Engineer: The target is C-type lectin BfL-2-like from Branchiostoma, possibly a single domain of it: MTCRKEGATLAMPKTEELDVALRDLVKTEGGNKQHWIGMEEKDRTWYWVDGSVVGDNGYEGWNPGEPTYYYRPPRCGQYWSGPTGYPMWDDEGCTRKMRGFICQHPPS

Our starting minibinder has 71 residues: MEKELLKIALKFAKEKGSKEATINYTYKKDKKGNIKVRFLIFIDGKPPITAVLFKDKDGNVIYYVVLKEEN

Predicted complex (target, then binder):
């Protein structure tokens, strides 16, 4: 992932407000295709790229029935619109080729 | 608002070897005063860059996101 070359990281939609904005961005501008976000799984626990645990603040944006843990580790998170036509979180093998990814930049 | 967006746009223009960029933007304010700004960055000869900038009610930029595509 090349976000760090720009001083950014993969996006961490930790709140509903950010998550909804990113879903809409992927749907309208990302071709409604799969896009990586900044979460990774280890031993069935999901971590944001900043090291914090996904869901510790009470918010998770998984598609219905996700994560499935179908693919072999390492597992990464993506926006995926397969179940409903509207992108929400899904687990996927980290080496899979995607349409895109979302970079989150700090202020300035 | 336009100064903040143009600063970001010129950063990307420099990375692509250009001294100029133009922007097109829209925004939405929520009832708490927070602002989401969707903007497109146009650099001559390049595909547009799609971004969203987030501001709190006091006008501080919190972060922005950029949509990136793989081939």
């Amino acid at each position: 992932m090349t976000c760090r070359k720009e001083g950014a990281t993969l996006a961490m939609p930790k709140t509903e407000e950010l998550d909804v904005a990113l879903r809409d961005l992927v749907k309208t501008e990302g071709g409604n295709k799969q896009h990586w976000i900044g979460m990774e799984e280890k031993d069935r626990t999901w971590y944001w790229v900043d090291g914090s645990v996904v869901g510790d603040n009470g918010y998770e944006g998984w598609n219905p029935g996700e994560p499935t843990y179908y693919y072999r580790p390492p597992r990464c998170g993506q926006y995926w619109s397969g179940p409903t036509g509207y992108p929400m979180w899904d687990d996927e093998g980290c080496t899979r080729k995607m349409r895109g990814f979302i970079c989150q930049h700090p202020p300035s | 608002m336009e100064k903040e967006l143009l600063k970001i746009a010129l950063k990307f223009a420099k990375e692509k070897g250009s001294k100029e960029a133009t922007i097109n933007y829209t925004y939405k304010k929520d009832k708490k005063g927070n602002i989401k700004v969707r903007f497109l960055i146009f650099i001559d000869g390049k595909p547009p860059i799609t971004a969203v900038l987030f501001k709190d009610k006091d006008g501080n930029v919190i972060y922005y996101v950029v949509l990136k595509e793989e081939n």

Where does it sit?

Analyst: Against the target's helix carrying L18, A21, L22, L25 and E29, and alongside its G100–H105 strand, which pairs with the binder's fourth strand. All structures and binding effects here are model predictions, with no assay behind them.

Engineer: Binder F12 grazes target E6 and H105, E15 sits near the like-charged E6, and Y64 hydrogen-bonds to H105. Would you expect F12W, E15F and Y64L to help engagement?

Analyst: No, they should hinder it greatly. W12 packs on target E6 and H105, and F15 removes the repulsion, but L64 lacks tyrosine's side-chain hydrogen bond, which may outweigh both.

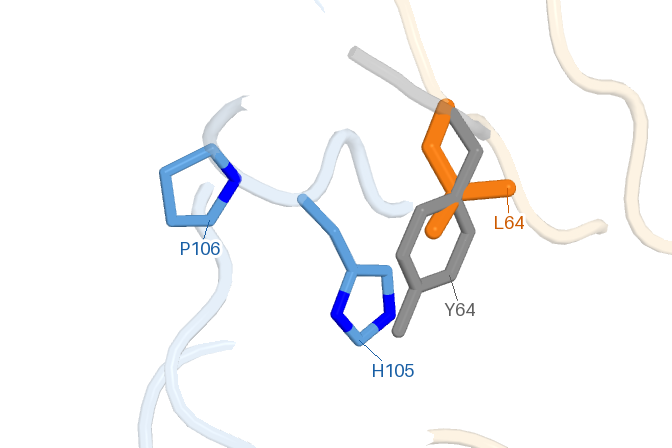
Y64L near target H105 and P106, with the old side chain gray, the new orange and target residues blue. The close-ups each come from a single predicted structure, whose polar contacts are dashed; the text counts only contacts that most of the models share.

Engineer: What happens to binding with Y64K, E69K and E70D? Besides Y64's hold on target H105, E69 skims R99, and E70 pairs with its backbone.

Analyst: Predicted binding gets much weaker. No reliable pose emerges, so contacts cannot explain why.

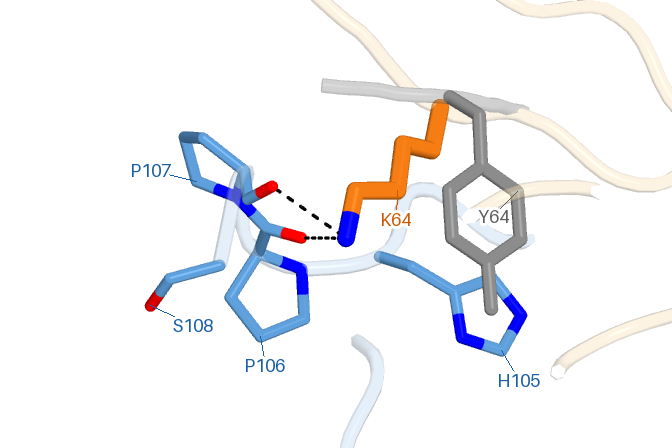
Y64K beside target H105–S108.

Engineer: Binder R38 salt-bridges target E29, while I62 and E69 hardly reach the target. How do R38H, I62T and E69D change affinity?

Analyst: They probably lower it sharply. The shorter histidine loses the bridge, and the binder shifts, breaking Y64's backbone bond to target H105. Disturbed strand pairing may be the cost.

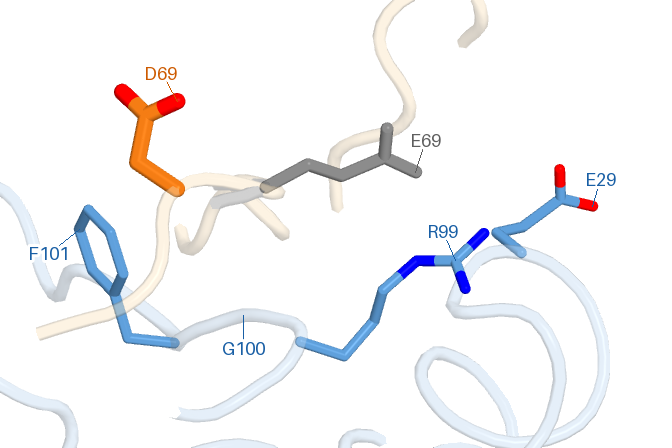
E69D with target E29 and R99–F101.

Engineer: V61 rests on target P107, V66 pairs with C103, and K68 pairs with F101 and salt-bridges E6. Do V61I, V66L and K68S destabilize the association?

Analyst: Yes, severely, in the prediction. The binder slides, L66 meets target L25 and H35, and the backbone bonds to C103 and F101 disappear along with the bridge. The strands apparently slip out of register.

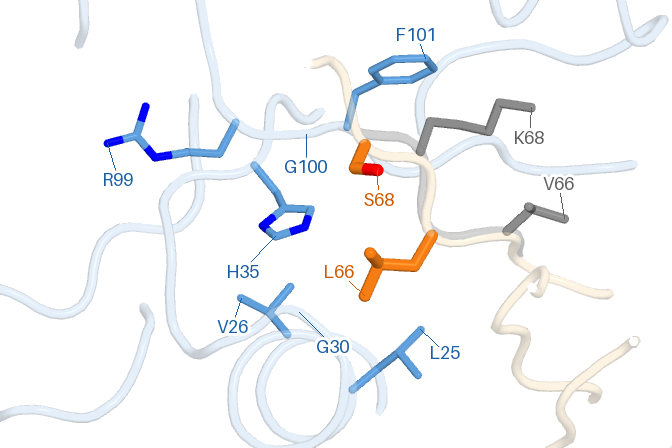
V66L and K68S near target L25, H35 and F101, with the old binder laid onto the new pose.

Engineer: V61 lies against target P107, and Y63 against L18 and Q104. Should V61P and Y63Q help engagement?

Analyst: Yes, they should. P61 keeps the P107 contact, Q63 hydrogen-bonds to target Q104, and binder K32 gains a salt bridge to E17. Proline may steady the loop while glutamine supplies a matching amide. Both carry forward in the best design so far.

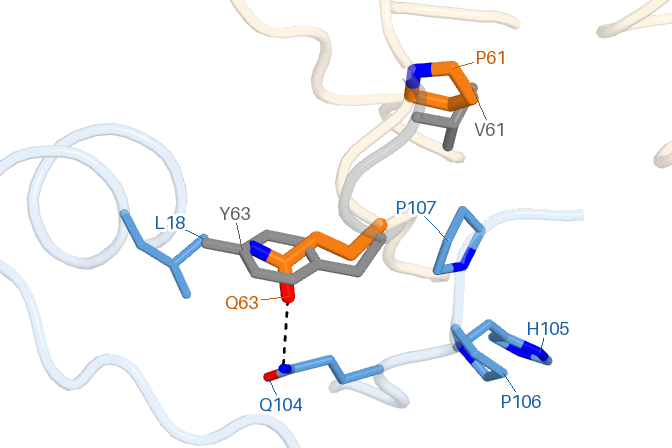
Y63Q and V61P near target L18, Q104 and P107.

Engineer: V65 now packs against target L22, I102 and Q104, and E70 contacts R99 and F101. What happens with V65A and E70Q?

Analyst: Modelled binding weakens greatly. Q70 adds hydrogen bonds to target W36 and M98, while A65 loses most of its packing. That loss or the missing charge could be responsible.

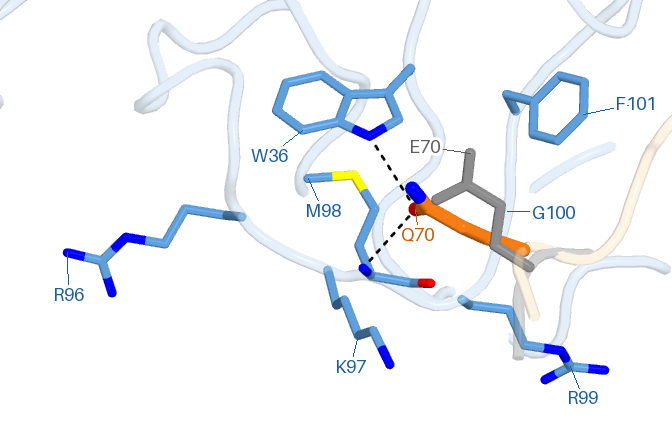
E70Q near target W36 and R96–F101.

Engineer: Take those same positions plus E69, which hydrogen-bonds to target H35. How do V65M, E69V and E70W change affinity?

Analyst: They probably reduce it greatly. The binder finds no convincing placement. Extra bulk and lost charge are both possible causes.

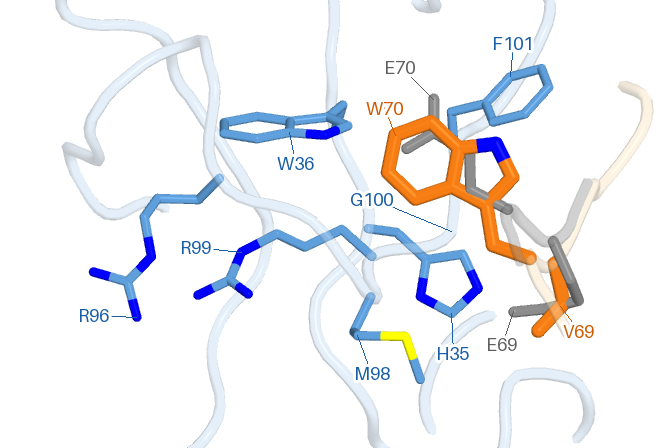
E70W and E69V near target H35, W36 and R99.

Engineer: V52 touches target L25, Q63 bonds to Q104, and E70 lies on F101. Do V52S, Q63Y and E70I destabilize the complex?

Analyst: Yes, it should be far less stable. I70 packs along target M98–F101, but Y63 gives up the hydrogen bond and S52 nearly leaves L25. Serine probably covers that nonpolar surface poorly.

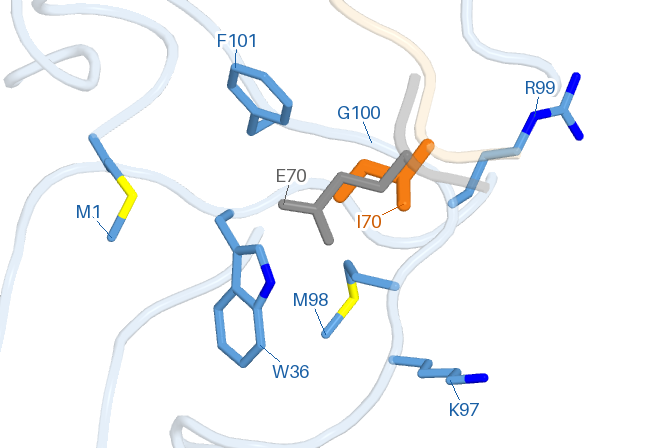
E70I beside target K97–F101.

Engineer: E15 still faces target E6, V52 touches L25, and V65 meets L22, I102 and Q104. Would E15L, V52M and V65S help engagement?

Analyst: Yes, they should, and they join the best design so far. L15 packs on target E6 without repulsion, M52 spans A21, L22 and L25, and binder K11 bonds to H105. S65 makes little contact, so methionine may compensate for the smaller side chain.

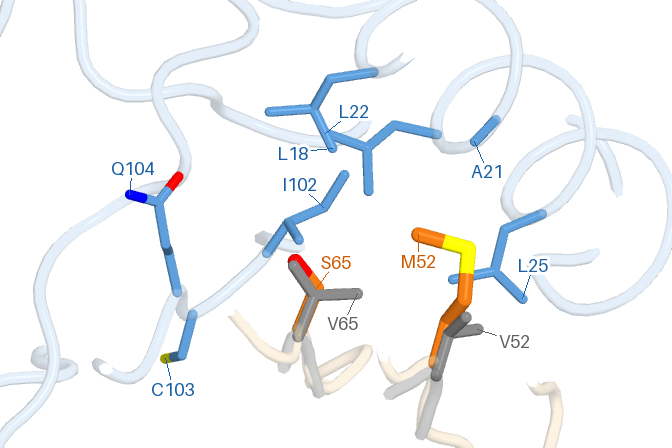
V65S and V52M near target A21, L22, L25 and I102.

Engineer: Binder K31 has no lasting contact, and N34 only brushes target E17. What happens with K31Y and N34E?

Analyst: Predicted binding falls steeply. Y31 skims target E16, E34 presses against E17, and M52 loses A21. Removing a positive charge and adding a negative one likely suits this acidic patch badly.

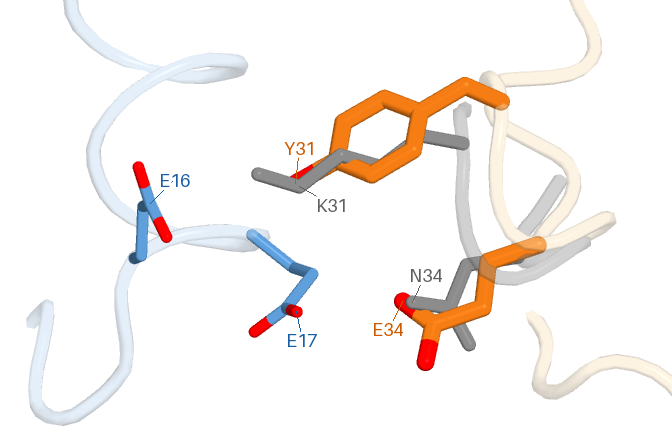
N34E and K31Y near target E16 and E17.

Engineer: K32 salt-bridges target E17, I62 grazes P107, and K68 bridges E6. How do K32R, I62K and K68H change affinity?

Analyst: They probably lower it a lot. R32 loses steady contact, H68 only hydrogen-bonds to target E6, and E70's backbone bond to R99 breaks. Losing both bridges is a plausible cause.

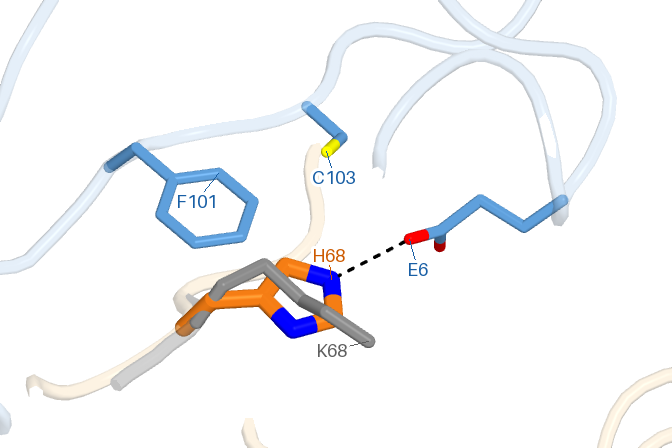
K68H with target E6, F101 and C103.

Engineer: With K32 on target E17, I62 near P107 and Y64 on H105, do K32Q, I62Q and Y64H destabilize the association?

Analyst: Yes, greatly, according to the prediction. The binder docks differently, with Q32 free and H64 pairing with target R99. The E17 and H105 contacts may help fix its position.

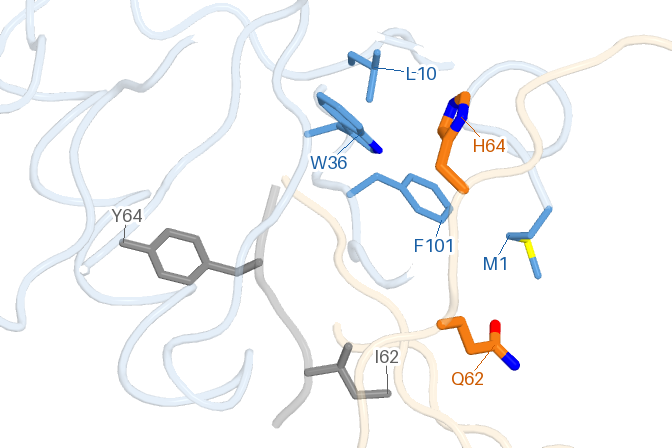
Y64H and I62Q near target M1, W36 and F101, with the old binder laid onto the new pose.

Engineer: P61 contacts target P107, Q63 packs on L18 and Q104, and E70 hydrogen-bonds to the M98 and R99 backbone. Would P61W, Q63Y and E70L help engagement?

Analyst: No, they should hinder it badly. The pose is too uncertain to interpret, though leucine cannot make glutamate's side-chain hydrogen bonds.

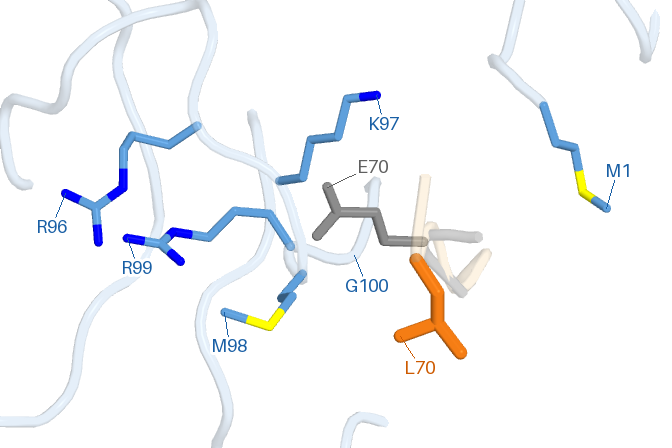
E70L near target R96–G100.

Engineer: Binder K16 has no stable partner, K36 rests on target A21, and R38 engages D24, L25, T28 and E29. What happens with K16Y, K36R and R38L?

Analyst: Predicted binding improves, making this the best design so far. R36 packs on target V20 and A21 and salt-bridges D24. L38 keeps only packing on E29, and Y16 grazes E6. Arginine's reach at 36 may repay the bonds lost at 38.

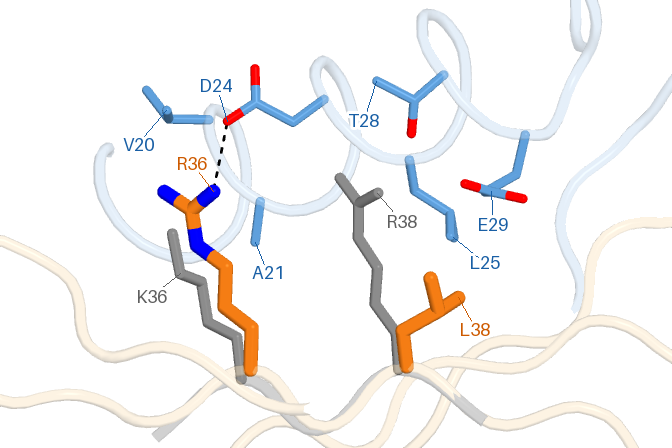
R38L and K36R near target V20, A21, D24 and E29.

Engineer: L15 packs on target E6, Y64 bonds to H105, and K68 bridges E6. How do L15M, Y64R and K68F change affinity?

Analyst: They probably cut it sharply. M15 still packs and both strand positions keep their backbone bonds, but the binder shifts. The side-chain hydrogen bond and salt bridge are gone, suggesting backbone pairing alone is insufficient.

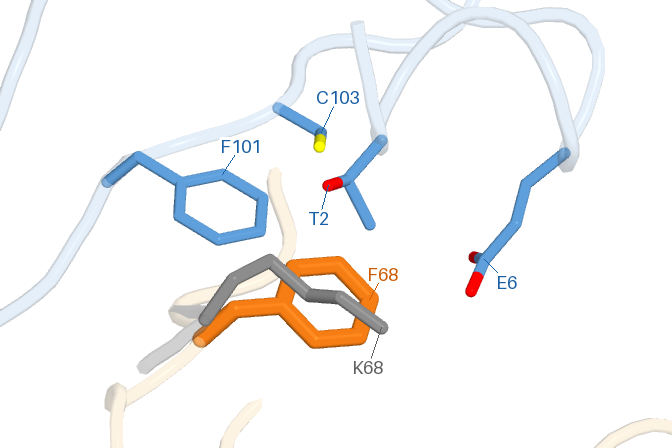
K68F with target T2, E6, F101 and C103.

Engineer: L38 touches target E29, Q63 touches L18 and Q104, and E69 salt-bridges K33. Do L38R, Q63G and E69K destabilize the complex?

Analyst: Yes, it is predicted to be much less stable. R38 regains its bridge to target E29, but G63 loses its packing and K69 loses K33. Glycine may also loosen the strand.

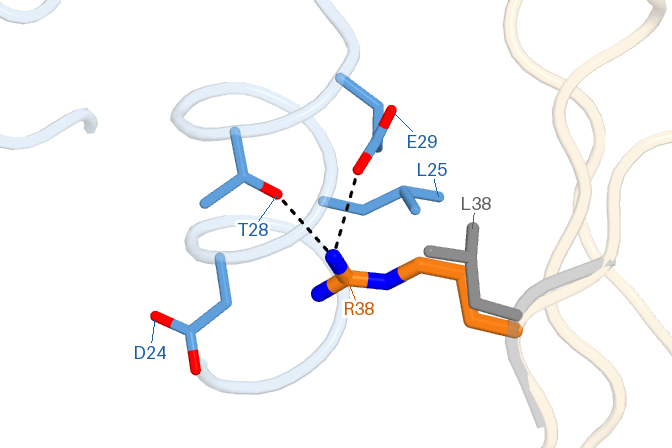
L38R near target D24, L25, T28 and E29.

Engineer: Y64 holds target H105, S65 sits lightly by L22 and I102, and E69 bridges K33. Would Y64L, S65R and E69L help engagement?

Analyst: No, they should hinder it severely. No dependable pose forms, so the cause is unclear, though arginine may not fit at 65.

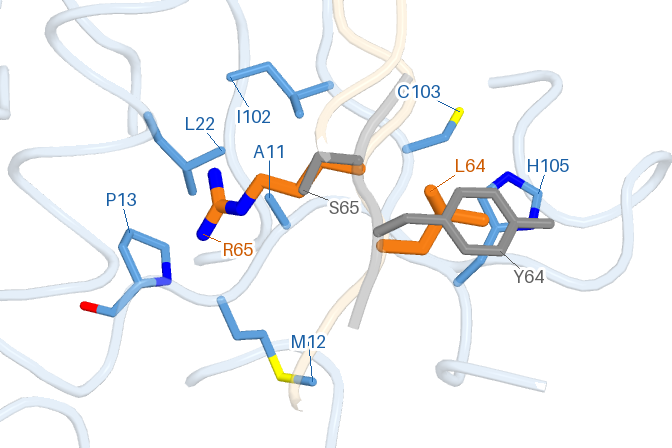
Y64L and S65R near target L22, I102 and H105, with the variant laid onto the earlier design's pose.

Engineer: Which design is best overall?

Analyst: The one carrying E15L, K16Y, K36R, R38L, V52M, V61P, Y63Q and V65S: MEKELLKIALKFAKLYGSKEATINYTYKKDKKGNIRVLFLIFIDGKPPITAMLFKDKDGNPIQYSVLKEEN

Its predicted binding is far better than the starting design's, with a confidently modelled interface.

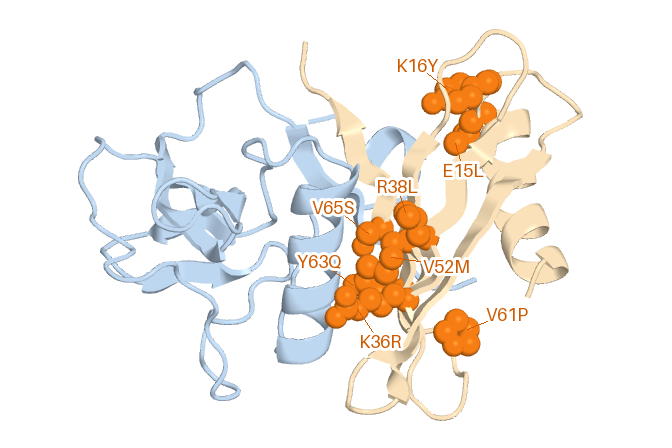
The final complex, with the target pale blue, the binder pale orange and changed side chains as orange spheres.

Engineer: So what does this target want?

Analyst: Mutations always came in groups, so individual roles are inferred. The predictions favor a strand whose positions 64, 66, 68 and 70 pair with target H105, C103, F101 and R99. Tyrosine at 64 adds a hydrogen bond, and proline at 61 and glutamine at 63 suit the approach to that strand.

They also favor nonpolar M52, F54 and L67 over the target's L18–L25 surface, a small residue at 65, and leucine at 15 beside target E6. Around that core, binder K32, R36, K68 and E69 complement target E17, D24, E6 and K33.

Avoid acidic side chains facing target E6 or E17, and changes that shift the strand pairing. Every variant replacing Y64, K68, E69 or E70 is predicted to bind much more weakly, even when it gains contacts elsewhere.